Editing a minibinder against glycine cleavage system H protein

A phenylalanine on a strand, flanked by valines and acidic side chains, marks this site on the glycine cleavage system H protein from Bacillaceae. The binder is a helical miniprotein of 83 residues. All structures and binding effects here are computed predictions, not measurements.

Target sequence: MTNQNFRFTKKHEWVLPLNENRARIGITDHAQQELGDIVFFENGEIGDQLAAEDSIGVIESVKAASEVYSPLTGKIVKVNENLEDEPELINNDPLESGWLLEIEYSHPEELENLLSEADYQSFINEGEE

Starting binder: PPSPYEEIDDEYIDFLLRTFRILKEMGGEAQARIEYLKRYIRDALQARHHYRRARRRALEAAGAEAEVERLEARRRRRRRRRQ

Backbone model:
Amino acid sequence: MTNQNFRFTKKHEWVLPLNENRARIGITDHAQQELGDIVFFENGEIGDQLAAEDSIGVIESVKAASEVYSPLTGKIVKVNENLEDEPELINNDPLESGWLLEIEYSHPEELENLLSEADYQSFINEGEE
Amino acid sequence: PPSPYEEIDDEYIDFLLRTFRILKEMGGEAQARIEYLKRYIRDALQARHHYRRARRRALEAAGAEAEVERLEARRRRRRRRRQ
């Protein structure tokens, strides 16, 4: 199956547009490798209004507690409830079953500011901070 | 003197996660302990999350929005752990 139009942030979140105002959000394979074993994700709640760069929640791993930030301005409309019992899905399958939430975004121009996969790969290869 | 906890705090979670990391470095000899501690940590974090949600909802229902803002601000100041 061909890949979708993933977009990326420099904080290692991915965005997968689902339609003109809905997108799925998660963390990259690079991010989950850096975090190590993930034991819990404190997700946001359906109905929460976020501005771009607001904290969605916290990933707890053996190495760190790390904030996850929203790439887009919008409202949380769906959360991955499987992560309550299986937070390791984020380690094992970060781009598919390890998704975090879906957002109904209100500022589609913000997608244009996100990195393409190629630009994201160049970013992490330059020695991200 | 030790302060009473109303909820599980970050220092306790950090202690559990350090212990988990040490057990993981020991390898297969500690596998049963590793699995037990992983579930214990997850359950503790879930309980803390549910406690915080319940407290927030109770305060909101009581109209105590200033207290909700104080609790949320305190939470947002959580630091990343450093090695």

At the start, binder helix 2 lays L45, Q46 and H49 against target F40, while helix 1 reaches target D37, V39 and V62. Each variant is compared with the parent sequence, meaning the best design so far. Residues belong to the binder unless marked as the target's.

1. Predicted annotation for H50→M with R81→P: affinity-neutral. H50 on helix 2 only grazes target E84, and methionine finds no lasting contact. Position 81 on helix 3 brushes target K63 and A64 with either side chain, so little seems to be at stake. Neither edit is kept.

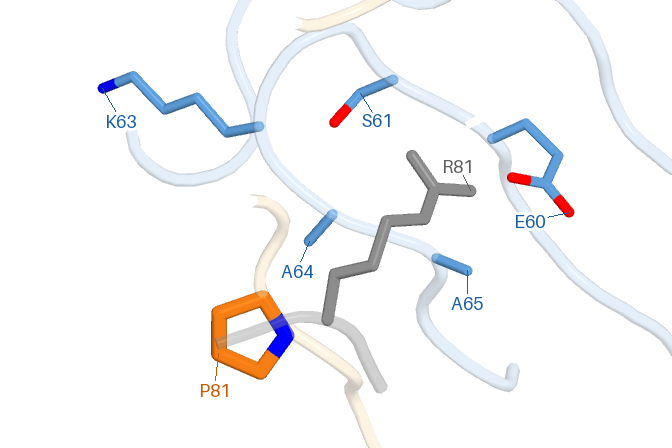
R81→P near target K63 and A64, with the old side chain gray, the new one orange and target residues blue. In every panel, a dashed line is a polar contact in that particular model; some don't hold up in repeat predictions, and the text doesn't count them.

2. I41→A: no change in predicted binding. This helix 2 position only skims target V39 before and after. H50 gains a hydrogen bond to target E84 without evident benefit, and the parent sequence stays.

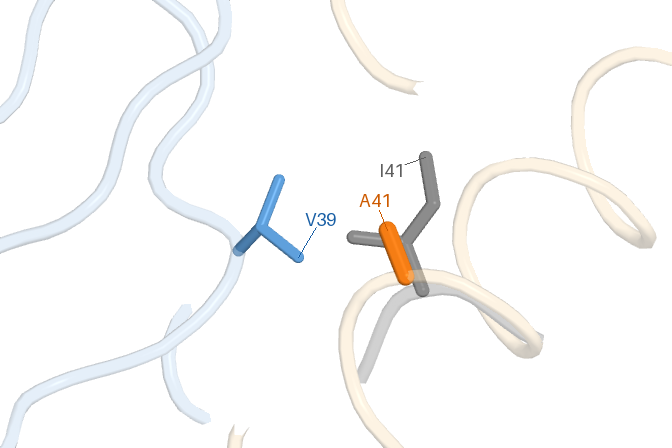
I41→A beside target V39.

3. I34→Y with R42→S and Q46→K is a predicted gain for binding. All three lie on helix 2. Where I34 has no steady partner, tyrosine hydrogen-bonds to target D37 and rests on target V62. K46 retains the packing on target F40, reaches target E84 and forms a salt bridge with target D85. Serine trades arginine's contacts at target D85 and P87 for packing and a backbone hydrogen bond at target V39. K38 also engages target D37 and V39. No single edit can take the credit, and all three carry forward.

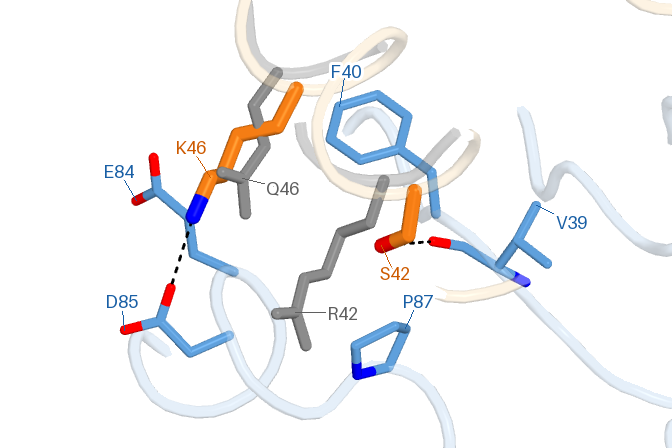
R42→S and Q46→K with target V39, F40, E84, D85 and P87.

4. Binding-wise, the L45→K, K46→E, R56→V variant is predicted to be severely impaired. It cannot be placed reliably on the target, so any explanation rests on the old contacts. Lysine puts a charge where leucine covers target F40, and glutamate would face the like charges of target E84 and D85. Either could plausibly hurt, whereas R56 hardly reaches target E45. The edits are dropped.

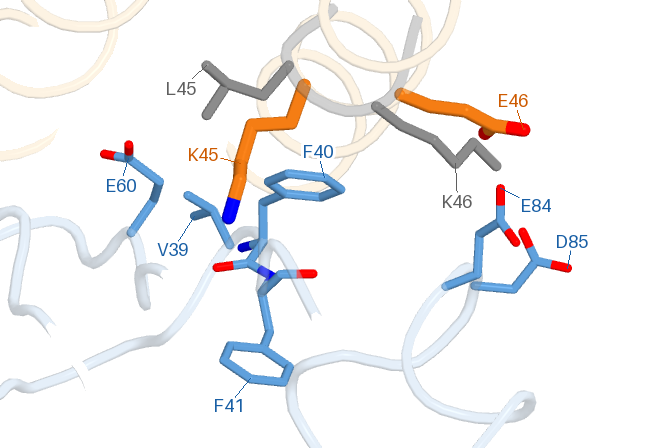
L45→K and K46→E laid onto the earlier pose, near target F40, E60, E84 and D85.

5. For the Q31→R variant, modelled binding to the target is on par with the parent sequence. Neither side chain holds a target contact from this part of helix 2, so the added charge apparently goes unused. Q31 stays.

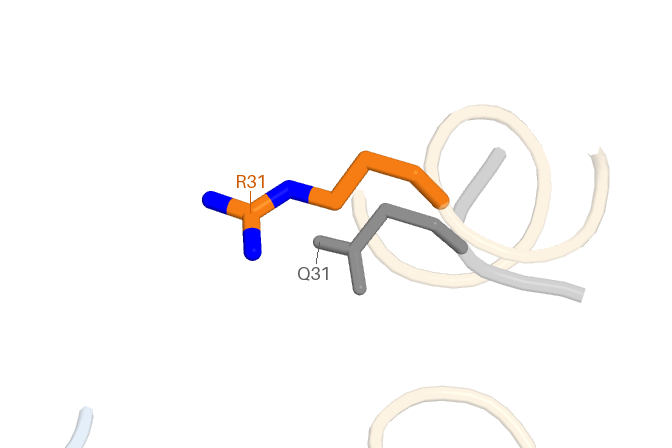
Q31→R, with no target residue close enough to draw.

6. Predicted annotation for K38→N: affinity-reducing. K38 on helix 2 lies against target D37 and V39 and forms a salt bridge with the aspartate. The variant has no dependable pose, but a shorter, neutral asparagine presumably cannot replace that charge pair. K38 is retained.

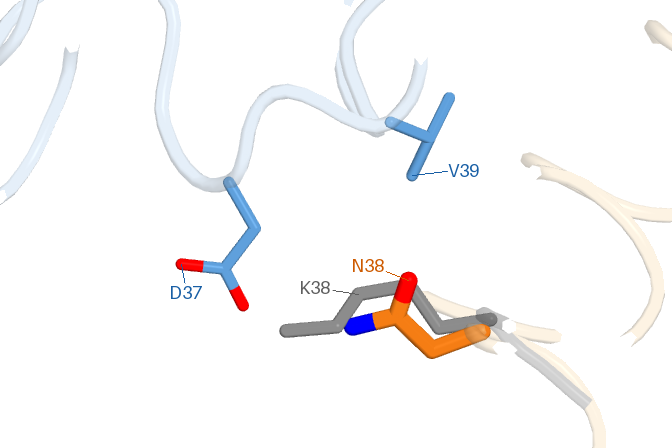
K38→N beside target D37 and V39.

7. R55→L: no change in computed binding. This helix 2 position has no stable target contact as arginine or leucine, and the edit is not kept.

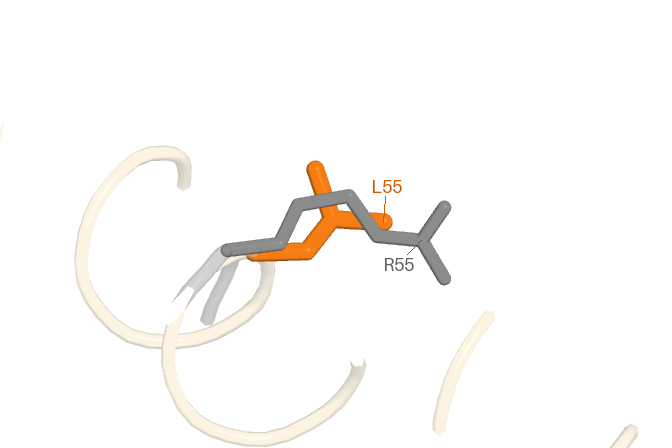
R55→L, with no target residue within drawing range.

8. S42→R is a gain for predicted binding. The restored arginine gives up serine's hydrogen bond to the target V39 backbone, but spans target V39, D85 and P87 and bonds to the backbone of that aspartate. I41 also settles onto target V39. Greater reach probably helps, which suggests that variant 3 improves despite its serine. R42 joins the parent sequence.

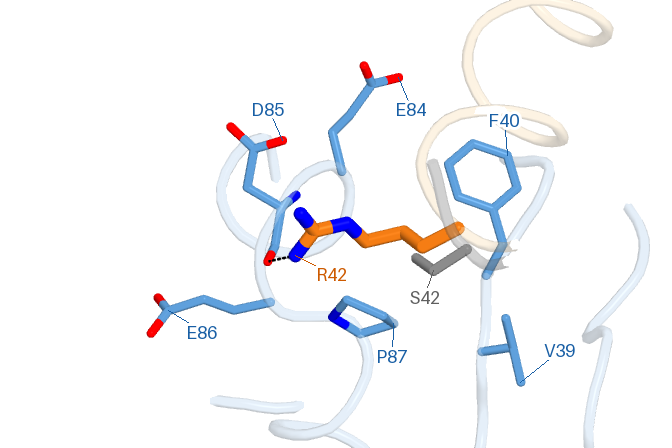
S42→R among target V39, F40, D85 and P87.

9. Binding-wise, the L71→R variant is strongly impaired in the prediction. Neither residue makes a steady target contact from helix 3, yet the pose shifts: Y34 stops packing against target D37 and V62, while F20 moves onto target V39 and V62. The leucine may support the binder's own fold, though the contacts do not establish that. L71 stays.

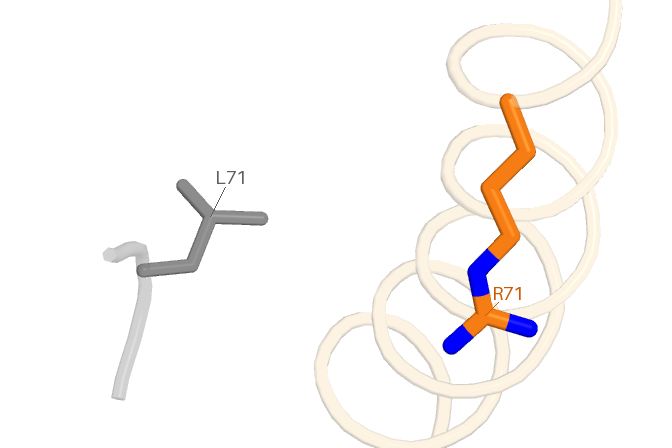
L71→R with the old binder laid onto the new pose and no target residue nearby.

10. For the K46→R, H49→M, E65→G variant, predicted binding matches the parent sequence. R46 preserves lysine's packing and salt bridge and adds a hydrogen bond to the target E84 backbone. M49 covers target F40 and E42 as histidine does, and position 65 on helix 3 remains out of contact. The replacements seem to do much the same jobs, and none is adopted.

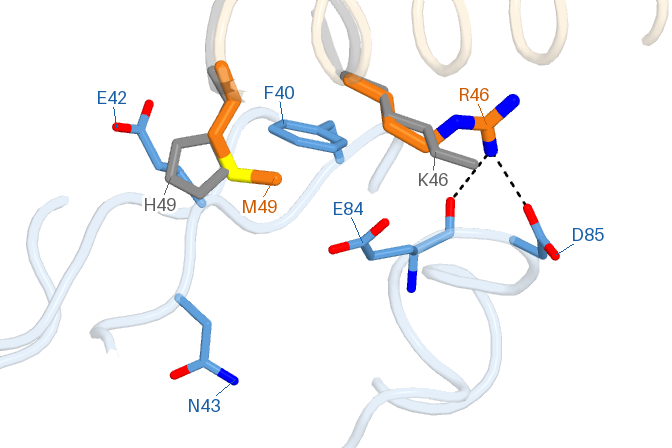
K46→R and H49→M with target F40, E42, E84 and D85.

11. Predicted annotation for R76→F: affinity-neutral. Arginine on helix 3 merely brushes target E67, while phenylalanine packs against it and target S55 through V58. Elsewhere F20 gains packing as L17 and Y34 lose some, so the changes may cancel. The parent sequence stands.

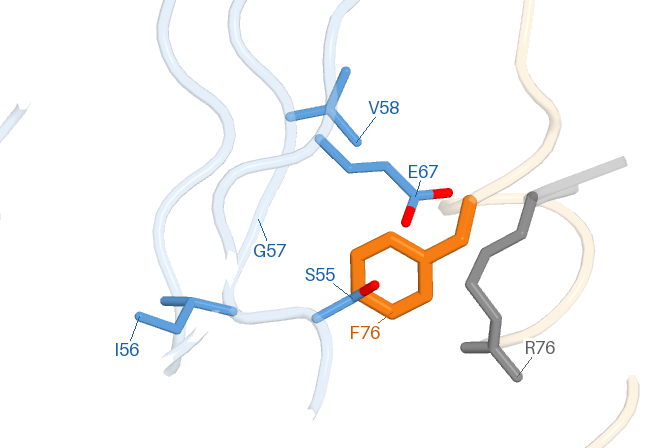
R76→F beside target S55, I56, G57, V58 and E67.

12. F20→L with R78→W: a better predicted binder. On helix 1, leucine meets target V62, a natural hydrophobic pairing, where the parent's phenylalanine has no steady contact. Position 78 on helix 3 has no lasting partner before or after in this model, although Q83 gains packing and a backbone hydrogen bond at target A65. The two contributions cannot be separated, and both edits carry forward.

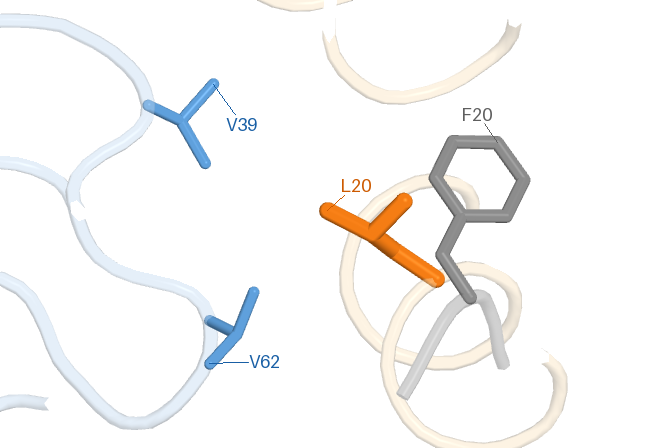
F20→L near target V39 and V62.

13. R21→V with R42→S and H49→R is predicted to be binding-neutral. Valine on helix 1 loses arginine's hydrogen bond to the target V62 backbone, and serine again exchanges target D85 and P87 for target V39. R49 keeps the packing on target F40 and E42 and bonds to the target N43 backbone. New salt bridges, from K38 to target D37 and R39 to target E88, may help offset the losses. Nothing is kept.

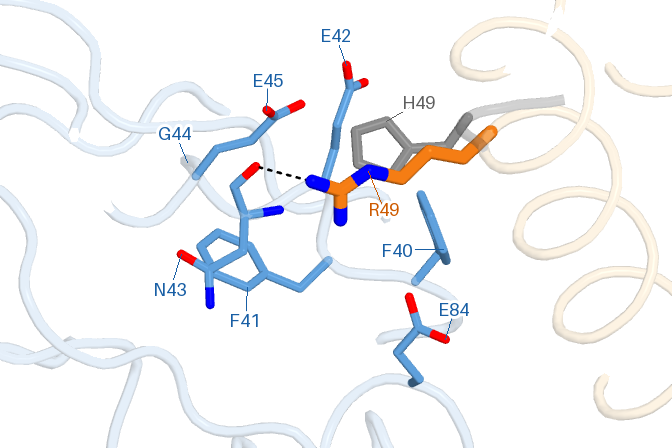
H49→R with target F40, E42 and N43.

14. Binding-wise, the I41→A variant of the present parent is predicted to be improved. Alanine largely withdraws from target V39, but L45 now packs there, Y34 meets target V62 and K38 pairs with target D37. A smaller side chain may let helix 2 seat better. The same edit is neutral in variant 2, so its value appears to depend on the intervening edits. A41 carries forward.

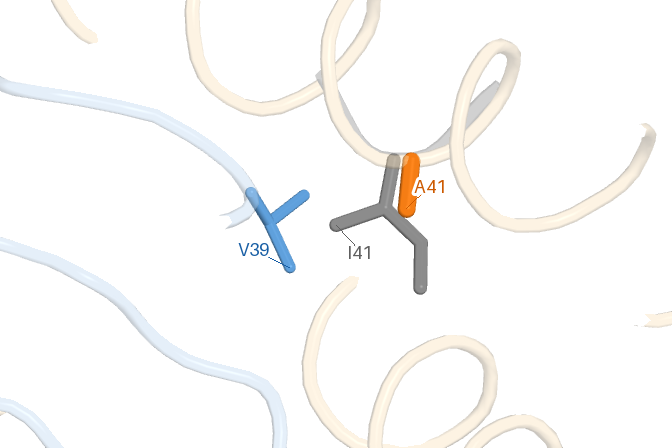
I41→A next to target V39.

15. For the R42→W variant, computed binding is level with the parent sequence. Tryptophan covers target V39, D85 and P87 as arginine does, and its backbone hydrogen bond goes to target E84 instead of D85. Size and a hydrogen-bond donor may matter more here than charge. R42 stays.

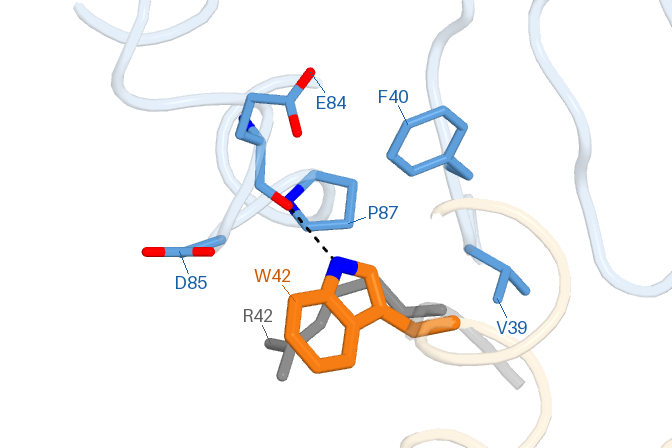
R42→W among target V39, E84, D85 and P87.

16. Predicted annotation for R21→K with W78→Q: affinity-reducing. Lysine still touches target V62 but loses the hydrogen bond to its backbone. In the current parent, W78 packs against and hydrogen-bonds to target E60, and glutamine does neither. R82 also lets go of target A65. Either edit could be responsible, and both are dropped.

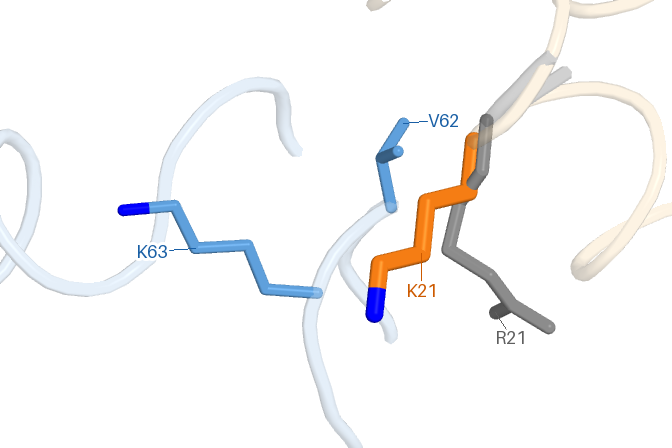
R21→K beside target V62 and K63.

17. K46→V: no change in expected binding. Valine keeps the packing on target F40 and E84 without the salt bridge to target D85, which suggests that this charge pair is dispensable when the packing survives. The parent sequence retains K46.

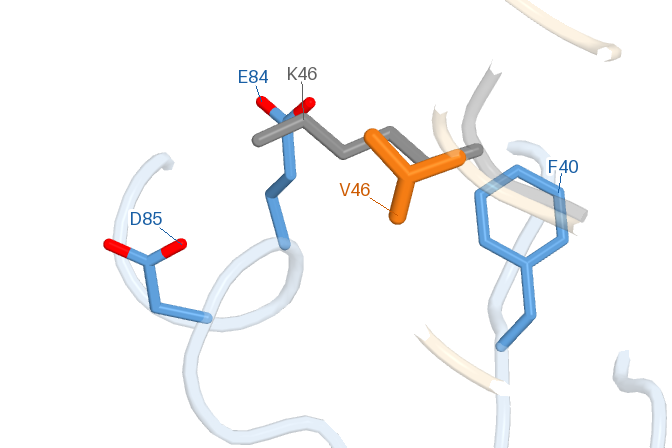
K46→V with target F40, E84 and D85.

18. A41→I with K46→T and R75→M is a predicted loss for binding. Isoleucine returns to target V39 as L45 leaves it, and K38 loses its salt bridge. Threonine keeps target E84 but not F40 or D85. On helix 3, methionine gives up the salt bridge to target E42, which R79 takes over. Undoing variant 14 probably contributes, but the effects are not isolated. None of the edits is kept.

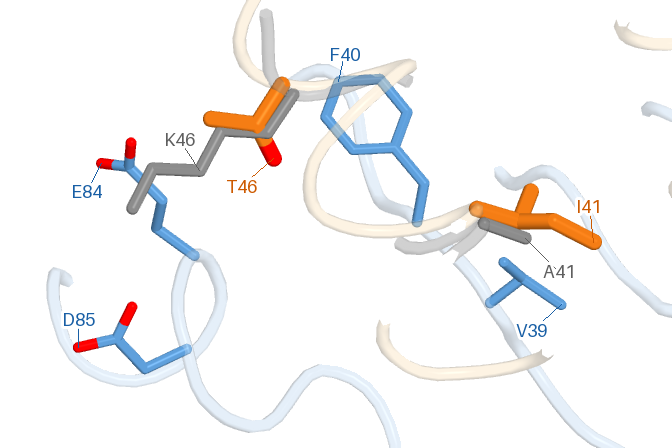
K46→T and A41→I with target V39, F40, E84 and D85.

The best design overall is variant 14, which is predicted to bind far better than the start and has a confidently modelled interface. It carries F20→L, I34→Y, I41→A, Q46→K and R78→W.

Final binder: PPSPYEEIDDEYIDFLLRTLRILKEMGGEAQARYEYLKRYARDALKARHHYRRARRRALEAAGAEAEVERLEARRRRWRRRRQ

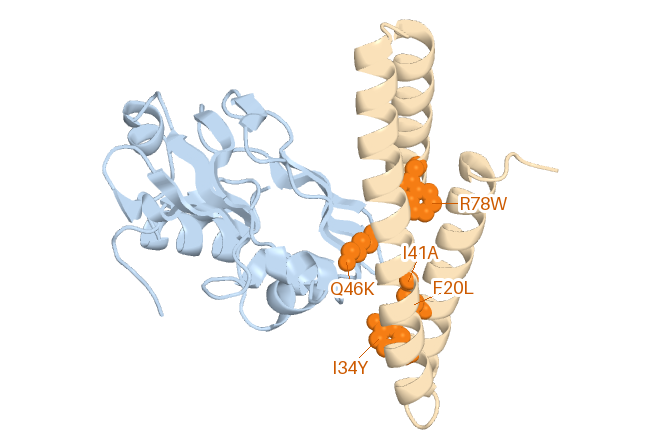
The final complex, with the target pale blue, the binder pale orange and side chains that differ from the start as orange spheres.

The predictions favor a binder whose helix 2 covers target V39 and F40. That means leucine at 45, a small residue at 41 in the final context, and side chains at 46 and 49 that can lie against the aromatic ring. Lysine, arginine and valine all appear to serve at 46. Position 42 does well with a large hydrogen-bond donor, arginine or tryptophan, reaching target D85 and P87.

Around that center, they favor L20, R21 and Y34 against target V62, and positive charges facing the acidic rim. K38 at target D37 has the most direct support, while R48, R53, R57 and R75 pair with target E60, E45 and E42. Helix 3 adds W78 at target E60 and R82 along the target backbone near A65.

The predictions argue against asparagine at 38, arginine at 71, and the combinations that put lysine at 45 with glutamate at 46 or replace R21 and W78 together. Extra contacts alone, as with F76, or an added charge without a partner, as with R31, bring no predicted gain.